Nanobody substitutions at a helix and strand of bacterial acylphosphatase

The nanobody covered a surface of bacterial acylphosphatase where a helix lies beside a beta strand, with charged side chains scattered among hydrophobic ones. All structures and outcomes described here were computed, not measured, and real binding may differ.

Target sequence: MATHLHITGIVQGVGYRASFDAEARRLNLSGWVRNRRDGSVEALVDGPAEAIENIIAWSRRGPSLARVTDVHVSVVDSPPPHPGRFEVLPTA

Starting nanobody sequence: EVQLLESGGGEVQPGGSLRLSCAASGFDVSLFDMSWYRQAPGKQREWVSTIDWKGKITYAESVKGRFTISRDNAKNTLYLQMSSLRAEDTAVYYCAKSFPLTLLSGLVTEYIYWGQGTLVTVKP

Predicted structure:
């Protein structure tokens, strides 16, 4: 199982995706992050509960230029495709 | 390490006021749902009020209109302003940090971190 984040606000064009990638790697999380064409950021993360809590808390703030209005968190059945890796995926 | 240190409890007459504080360390209060709970002697711990990470505030019906939750993000501190206090408000008051998750089954679980509590006594 993995944790899915749907992140809305002023979150594209402000370094959010790159900063999320850096933080997820620092926390040794597996998964991915990507921009969505609707202006949101989407991520899938897997790892220990403390690391998941930390990335969700980080995501509510983001980098300094971001203005996060919501982070919708859910648990999904599908684990990240590459355990032990964190990737930035193409915009979808 | 997460720590929550409540203060501001004491004895007060009916109709009086108190302000409770909860100094937090190890995390940023603005990024979590923060709550007050209370436990009267011989009773179960009951929810009092929550301010969520987006700033939305809710209250238990028993305290609505009398209690005000707030936070000071610069001081990393949660507050509970209590007014029009009654004998039934006598309890140990706890600050709580919570982090709700939706499980695959659709059930919501919470991780709750508790403070040590501060005693509020409303004299008869």
């Amino acid at each position: 199982m993995a944790t899915h984040l749907h992140i809305t606000g002023i979150v594209q064009g402000v370094g959010y995706r790159a900063s999320f990638d850096a933080e997820a790697r620092r926390l040794n999380l597996s998964g991915w992050v990507r921009n969505r064409r609707d202006g949101s950021v989407e991520a899938l993360v897997d790892g220990p509960a403390e690391a998941i809590e930390n990335i969700i808390a980080w995501s509510r703030r983001g980098p300094s230029l971001a203005r996060v209005t919501d982070v919708h968190v859910s648990v999904v059945d599908s684990p990240p495709p590459h355990p032990g890796r964190f990737e930035v995926l193409p915009t979808a | 390490e997460v720590q929550l240190l409540e203060s501001g409890g004491g004895e007060v007459q009916p109709g009086g006021s108190l302000r409770l504080s909860c100094a937090a360390s190890g995390f940023d209060v603005s990024l979590f749902d923060m709550s007050w709970y209370r436990q009267a002697p011989g009773k179960q711990r009951e929810w009092v009020s929550t301010i969520d990470w987006k700033g939305k505030i809710t209250y238990a019906e028993s305290v609505k209109g009398r209690f005000t939750i707030s936070r000071d993000n610069a001081k990393n501190t949660l507050y509970l302003q209590m007014s029009s206090l009654r004998a039934e408000d006598t309890a140990v008051y706890y600050c709580a940090k919570s982090f709700p998750l939706t499980l695959l089954s659709g059930l919501v679980t919470e991780y709750i971190y508790w403070g040590q509590g501060t005693l509020v006594t409303v004299k008869p």

Numbering runs sequentially along each chain, without an antibody scheme, and residues belong to the nanobody unless marked as the target's. Each trial altered the working design, the best found up to that point.

Trial 1 changed tryptophan 53 to glutamine and phenylalanine 99 to asparagine. Trp53, in the CDR2 loop, had rested on target Arg60, Asp70 and Val71, and Phe99, in CDR3, on target Glu53 and Ile56. Introducing the pair was predicted to lower binding sharply. No reliable pose emerged, plausibly because small amides could not replace two broad aromatic surfaces.

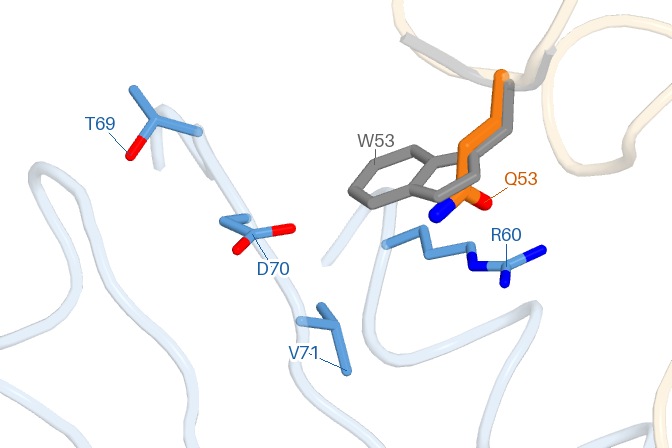
Tryptophan 53 (gray) to glutamine (orange), overlaid on the earlier pose near target Arg60, Asp70 and Val71 (blue). Each close-up shows one of several predicted models, with close polar atoms joined by dashes; some don't hold up in repeat predictions, and the text doesn't count them.

Trial 2 changed leucine 31 to tyrosine and tryptophan 53 to glutamate. Leu31, in CDR1, had lain against target Ala57, Arg60 and Arg61, while Trp53 spanned helix and strand. Set against the working design, the variant was a much weaker predicted binder. It could not be placed confidently, and glutamate may have been repelled by target Asp70.

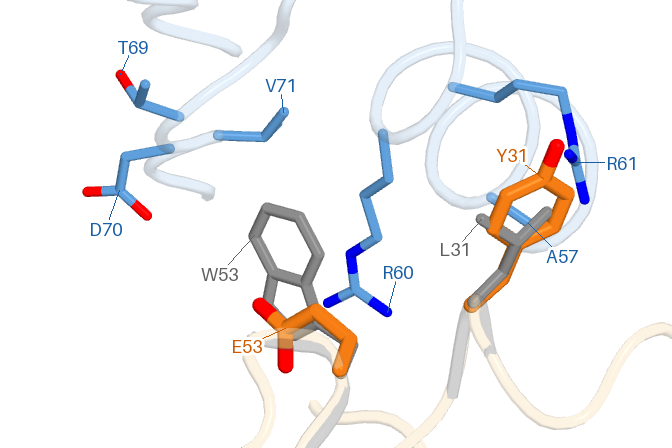
Leucine 31 to tyrosine and tryptophan 53 to glutamate, overlaid near target Ala57, Arg60 and Asp70.

Trial 3 changed lysine 54 to threonine and threonine 102 to tyrosine. Lys54, in CDR2, had formed a salt bridge with target Asp70, and Thr102, in CDR3, a backbone hydrogen bond with target Val75. The modelled hold loosened greatly. The pose became uncertain, perhaps through losing a charge pair while adding bulk beside the strand.

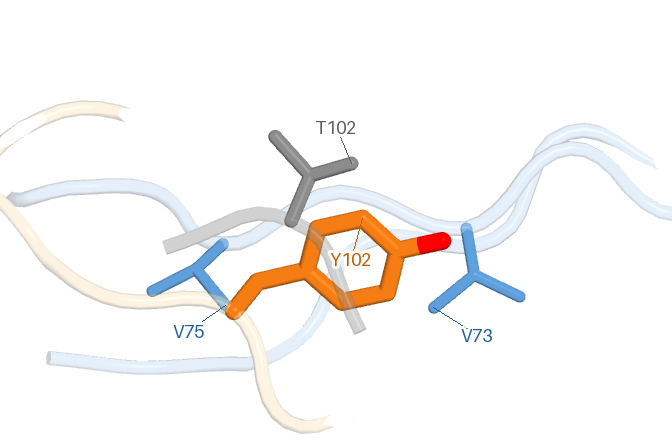
Threonine 102 to tyrosine, overlaid near target Val73 and Val75.

Trial 4 changed serine 30 to aspartate in CDR1 and leucine 101 to valine in CDR3. Ser30 had only grazed target Arg61, and Leu101 target Ile56 and Val73. Introducing both was predicted to raise binding greatly, and this became the working design. Asp30 formed a salt bridge with target Arg61, while Val101 settled against target Val73 and Ser74. Nearby, Thr102 gained a hydrogen bond to target His72, and Lys54 traded its salt bridge for a backbone contact with target Thr69. Both the charge match and valine's preference for extended backbones could have helped.

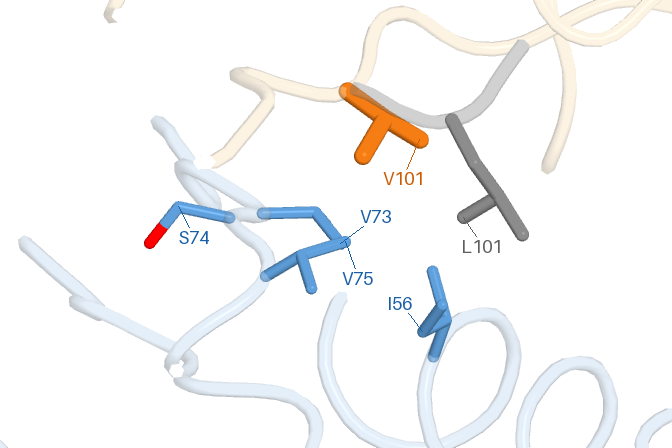
Leucine 101 to valine beside target Ile56, Val73 and Ser74.

Trial 5 changed phenylalanine 32 to aspartate and threonine 102 to tryptophan. Phe32, in CDR1, had covered target Ala57, and Thr102 had paired its backbone with target Val73 and Val75. The variant was a far weaker computed binder. No dependable pose remained, possibly because charge suited the alanine poorly and tryptophan crowded the strand.

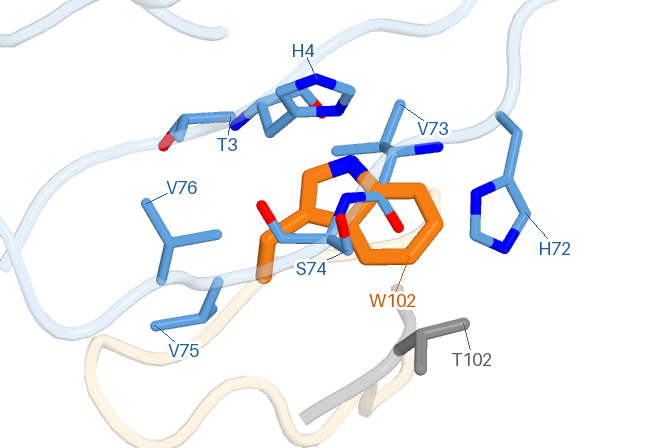
Threonine 102 to tryptophan, overlaid near target His72, Val73, Ser74 and Val75.

Trial 6 changed valine 101 to isoleucine and threonine 102 to tyrosine. Together the old residues had lined the target from His72 to Val75. The predicted hold loosened. Ile101 made no steady contact, and Tyr102 leaned on target Val73 without the former hydrogen bonds, suggesting that added bulk disrupted the backbone pairing.

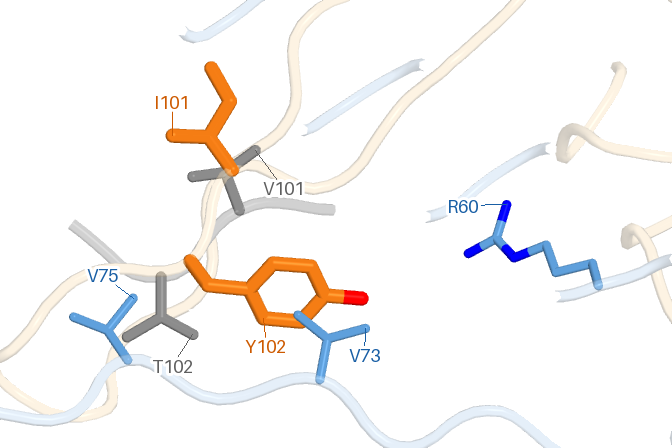
Valine 101 to isoleucine and threonine 102 to tyrosine near target Val73 and Val75, with the old binder overlaid on the new pose.

Trial 7 changed proline 100 to threonine, threonine 102 to glutamate and leucine 104 to proline, all in CDR3. Pro100 had brushed target Arg60 and Val73, Thr102 had paired with the strand, and Leu104 had touched target Met1 and Val75 through Asp77. Introducing these was expected to raise binding, and all were carried forward. Glu102 kept the hydrogen bonds and added packing against target His72, Pro104 met target Val75 and Asp77, and Thr100 made little contact. Lys54 regained its salt bridge. Proline may have stiffened the loop, although no substitution was isolated.

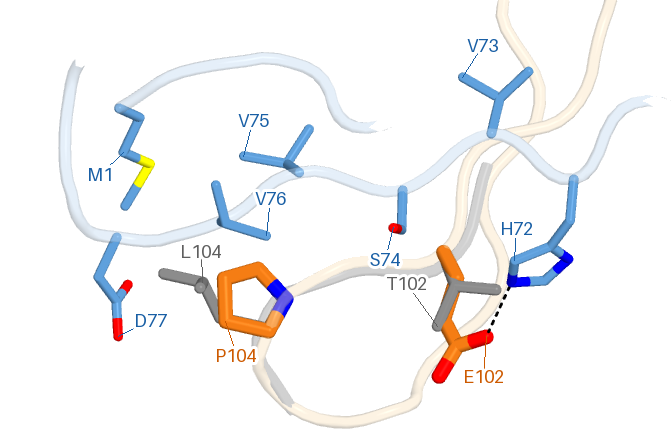
Threonine 102 to glutamate and leucine 104 to proline beside target His72, Val75 and Asp77.

Trial 8 changed phenylalanine 99 to aspartate and proline 104 to leucine. Phe99 had covered target Glu53 and Ile56, and Pro104 target Val75 and Asp77. The variant was a much weaker predicted binder, with no trustworthy pose. Since Leu104 had been tolerated earlier, the likelier cause was an acid facing a glutamate and a hydrophobic side chain.

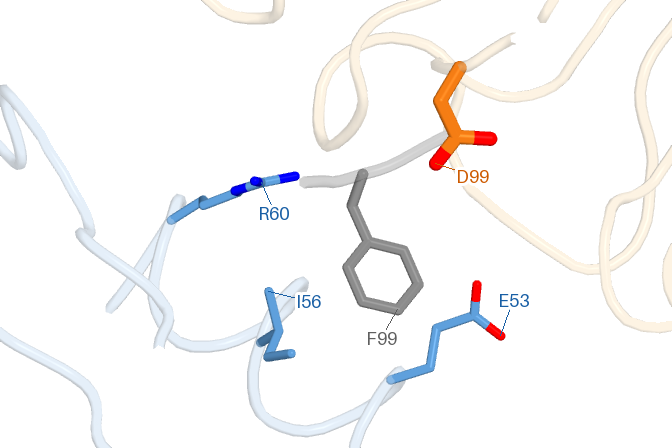
Phenylalanine 99 to aspartate, overlaid near target Glu53 and Ile56.

Trial 9 changed aspartate 30 to asparagine, tryptophan 53 to leucine and lysine 97 to glutamate. Asp30 had paired with target Arg61, Lys97 in CDR3 with target Glu53, and Trp53 had spanned helix and strand. The computed hold loosened severely. The nanobody had no clear placement, probably reflecting some mix of lost salt bridges, charge repulsion and reduced packing.

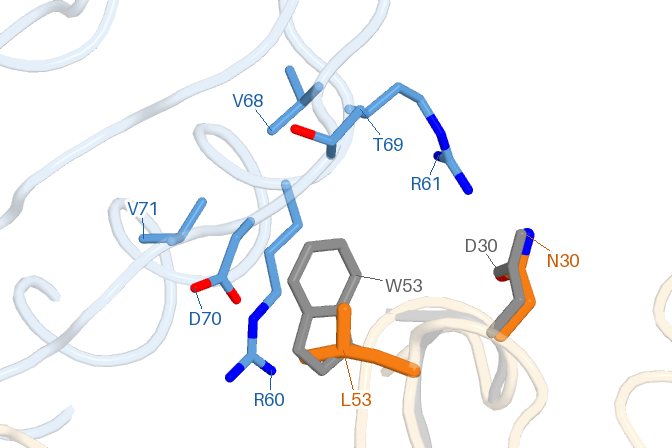
Aspartate 30 to asparagine and tryptophan 53 to leucine, overlaid near target Arg60, Arg61 and Asp70.

Trial 10 changed aspartate 28 to tyrosine and aspartate 30 to tyrosine. Both CDR1 acids had formed salt bridges with target Arg61. Introducing the tyrosines was predicted to lower binding greatly. They merely skimmed the arginine, suggesting that charge mattered more than size here.

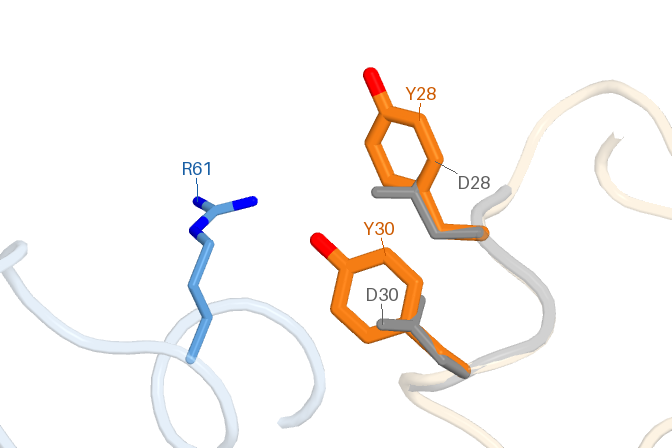
Aspartates 28 and 30 to tyrosine beside target Arg61.

Trial 11 changed leucine 31 to asparagine and tryptophan 53 to aspartate. Both old residues had packed around target Arg60. The variant was a far weaker modelled binder. Its pose was unresolved, consistent with short polar groups failing to replace hydrophobic packing.

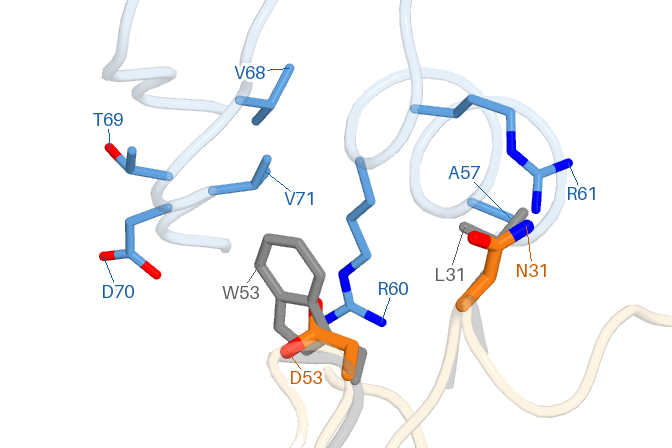
Leucine 31 to asparagine and tryptophan 53 to aspartate, overlaid near target Ala57, Arg60 and Asp70.

Trial 12 changed lysine 54 to arginine and phenylalanine 99 to leucine. Lys54 had paired with target Asp70, and Phe99 had touched target Glu53 and Ile56. The predicted hold tightened, and both substitutions entered the working design. Arg54 preserved the salt bridge, while Leu99 packed against target Ile56 alone, perhaps fitting it better than the ring had.

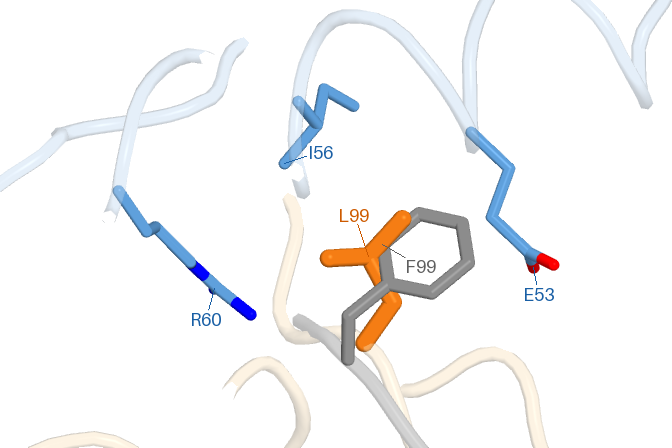
Phenylalanine 99 to leucine beside target Glu53 and Ile56.

Trial 13 changed arginine 54 to lysine, glutamate 102 to threonine and threonine 109 to glutamate. Arg54 had paired with target Asp70 and Glu102 with the strand, while Thr109, in CDR3, had no steady partner. Introducing these was expected to leave binding about the same, and the working design stayed. The salt bridge and backbone bonds survived, and Glu109 remained unengaged, so either residue apparently served at positions 54 and 102.

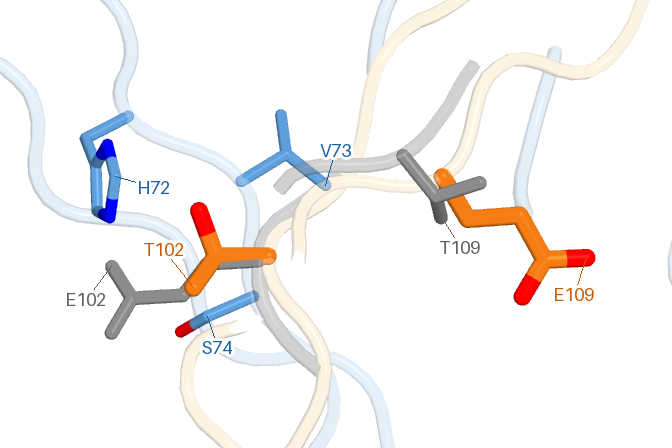
Glutamate 102 to threonine and threonine 109 to glutamate, with target His72, Val73 and Ser74.

Trial 14 changed leucine 31 to glycine, aspartate 33 to tryptophan and leucine 103 to alanine. Leu31 had covered target Ala57 and Arg61, whereas Asp33 had only grazed target Arg60, and Leu103 target Val75. The variant was a much weaker predicted binder. No convincing pose formed, perhaps because glycine removed helix packing or tryptophan crowded CDR1.

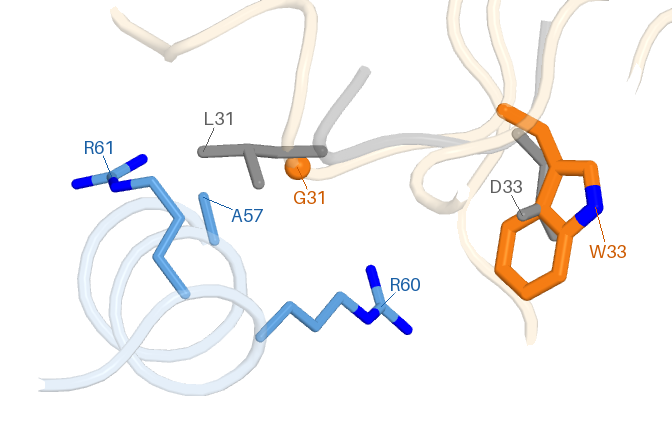
Leucine 31 to glycine and aspartate 33 to tryptophan near target Ala57, Arg60 and Arg61.

Trial 15 changed aspartate 28 to tryptophan and leucine 103 to isoleucine. Asp28 had paired with target Arg61, and Leu103 had brushed target Val75. The modelled hold loosened. Trp28 scarcely reached the arginine, and although Ile103 packed against target Val75, Pro104 lost its contacts. New packing, including Tyr111 against target Ala49 and Ile52, apparently did not repay those losses.

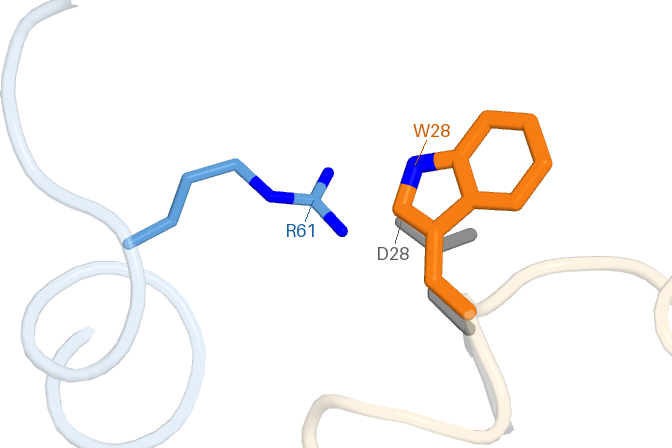
Aspartate 28 to tryptophan beside target Arg61.

Trial 16 changed phenylalanine 32 to tyrosine and arginine 54 to tyrosine. Phe32 had rested on target Glu53 and Ala57, and Arg54 had paired with target Asp70. Introducing both was predicted to lower binding. Tyr32 added a hydrogen bond to target Glu53 and Tyr54 lay against target Thr69, but the missing salt bridge probably outweighed these gains.

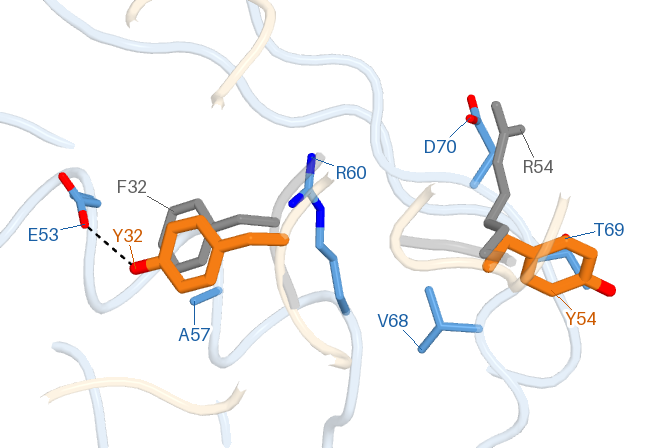
Phenylalanine 32 to tyrosine and arginine 54 to tyrosine near target Glu53, Ala57, Thr69 and Asp70.

The best design overall came from trial 12 and was predicted to bind far better than the start. It carried Asp30, Arg54, Leu99, Thr100, Val101, Glu102 and Pro104.

Final nanobody sequence: EVQLLESGGGEVQPGGSLRLSCAASGFDVDLFDMSWYRQAPGKQREWVSTIDWRGKITYAESVKGRFTISRDNAKNTLYLQMSSLRAEDTAVYYCAKSLTVELPSGLVTEYIYWGQGTLVTVKP

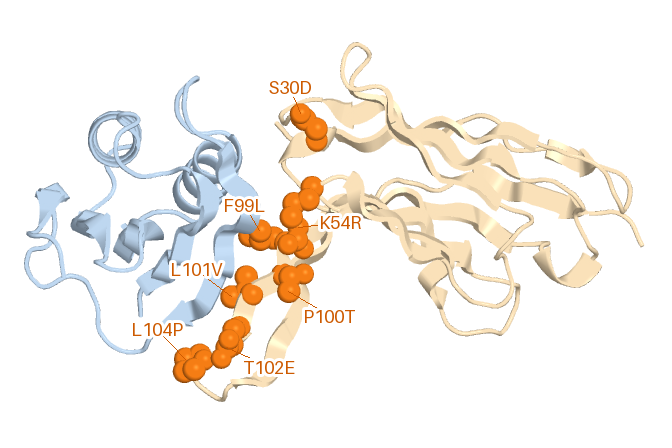
The final complex, with the target pale blue, the nanobody pale orange and side chains differing from the start as orange spheres.

The predictions favored complementary charges: aspartates at 28 and 30 for target Arg61, arginine or lysine at 54 for target Asp70, and Lys97 for target Glu53. They favored hydrophobic cover of the helix by Leu31, Phe32 and Leu99, with Trp53 reaching across to the strand. Along that strand they favored compact Val101, glutamate or threonine at 102 with its backbone paired, and Pro104. Because substitutions came in groups, these individual preferences remain inferences. The predictions disfavored small or acidic replacements in the hydrophobic patch, aromatic rings in place of salt bridges, and bulky aromatics at 102.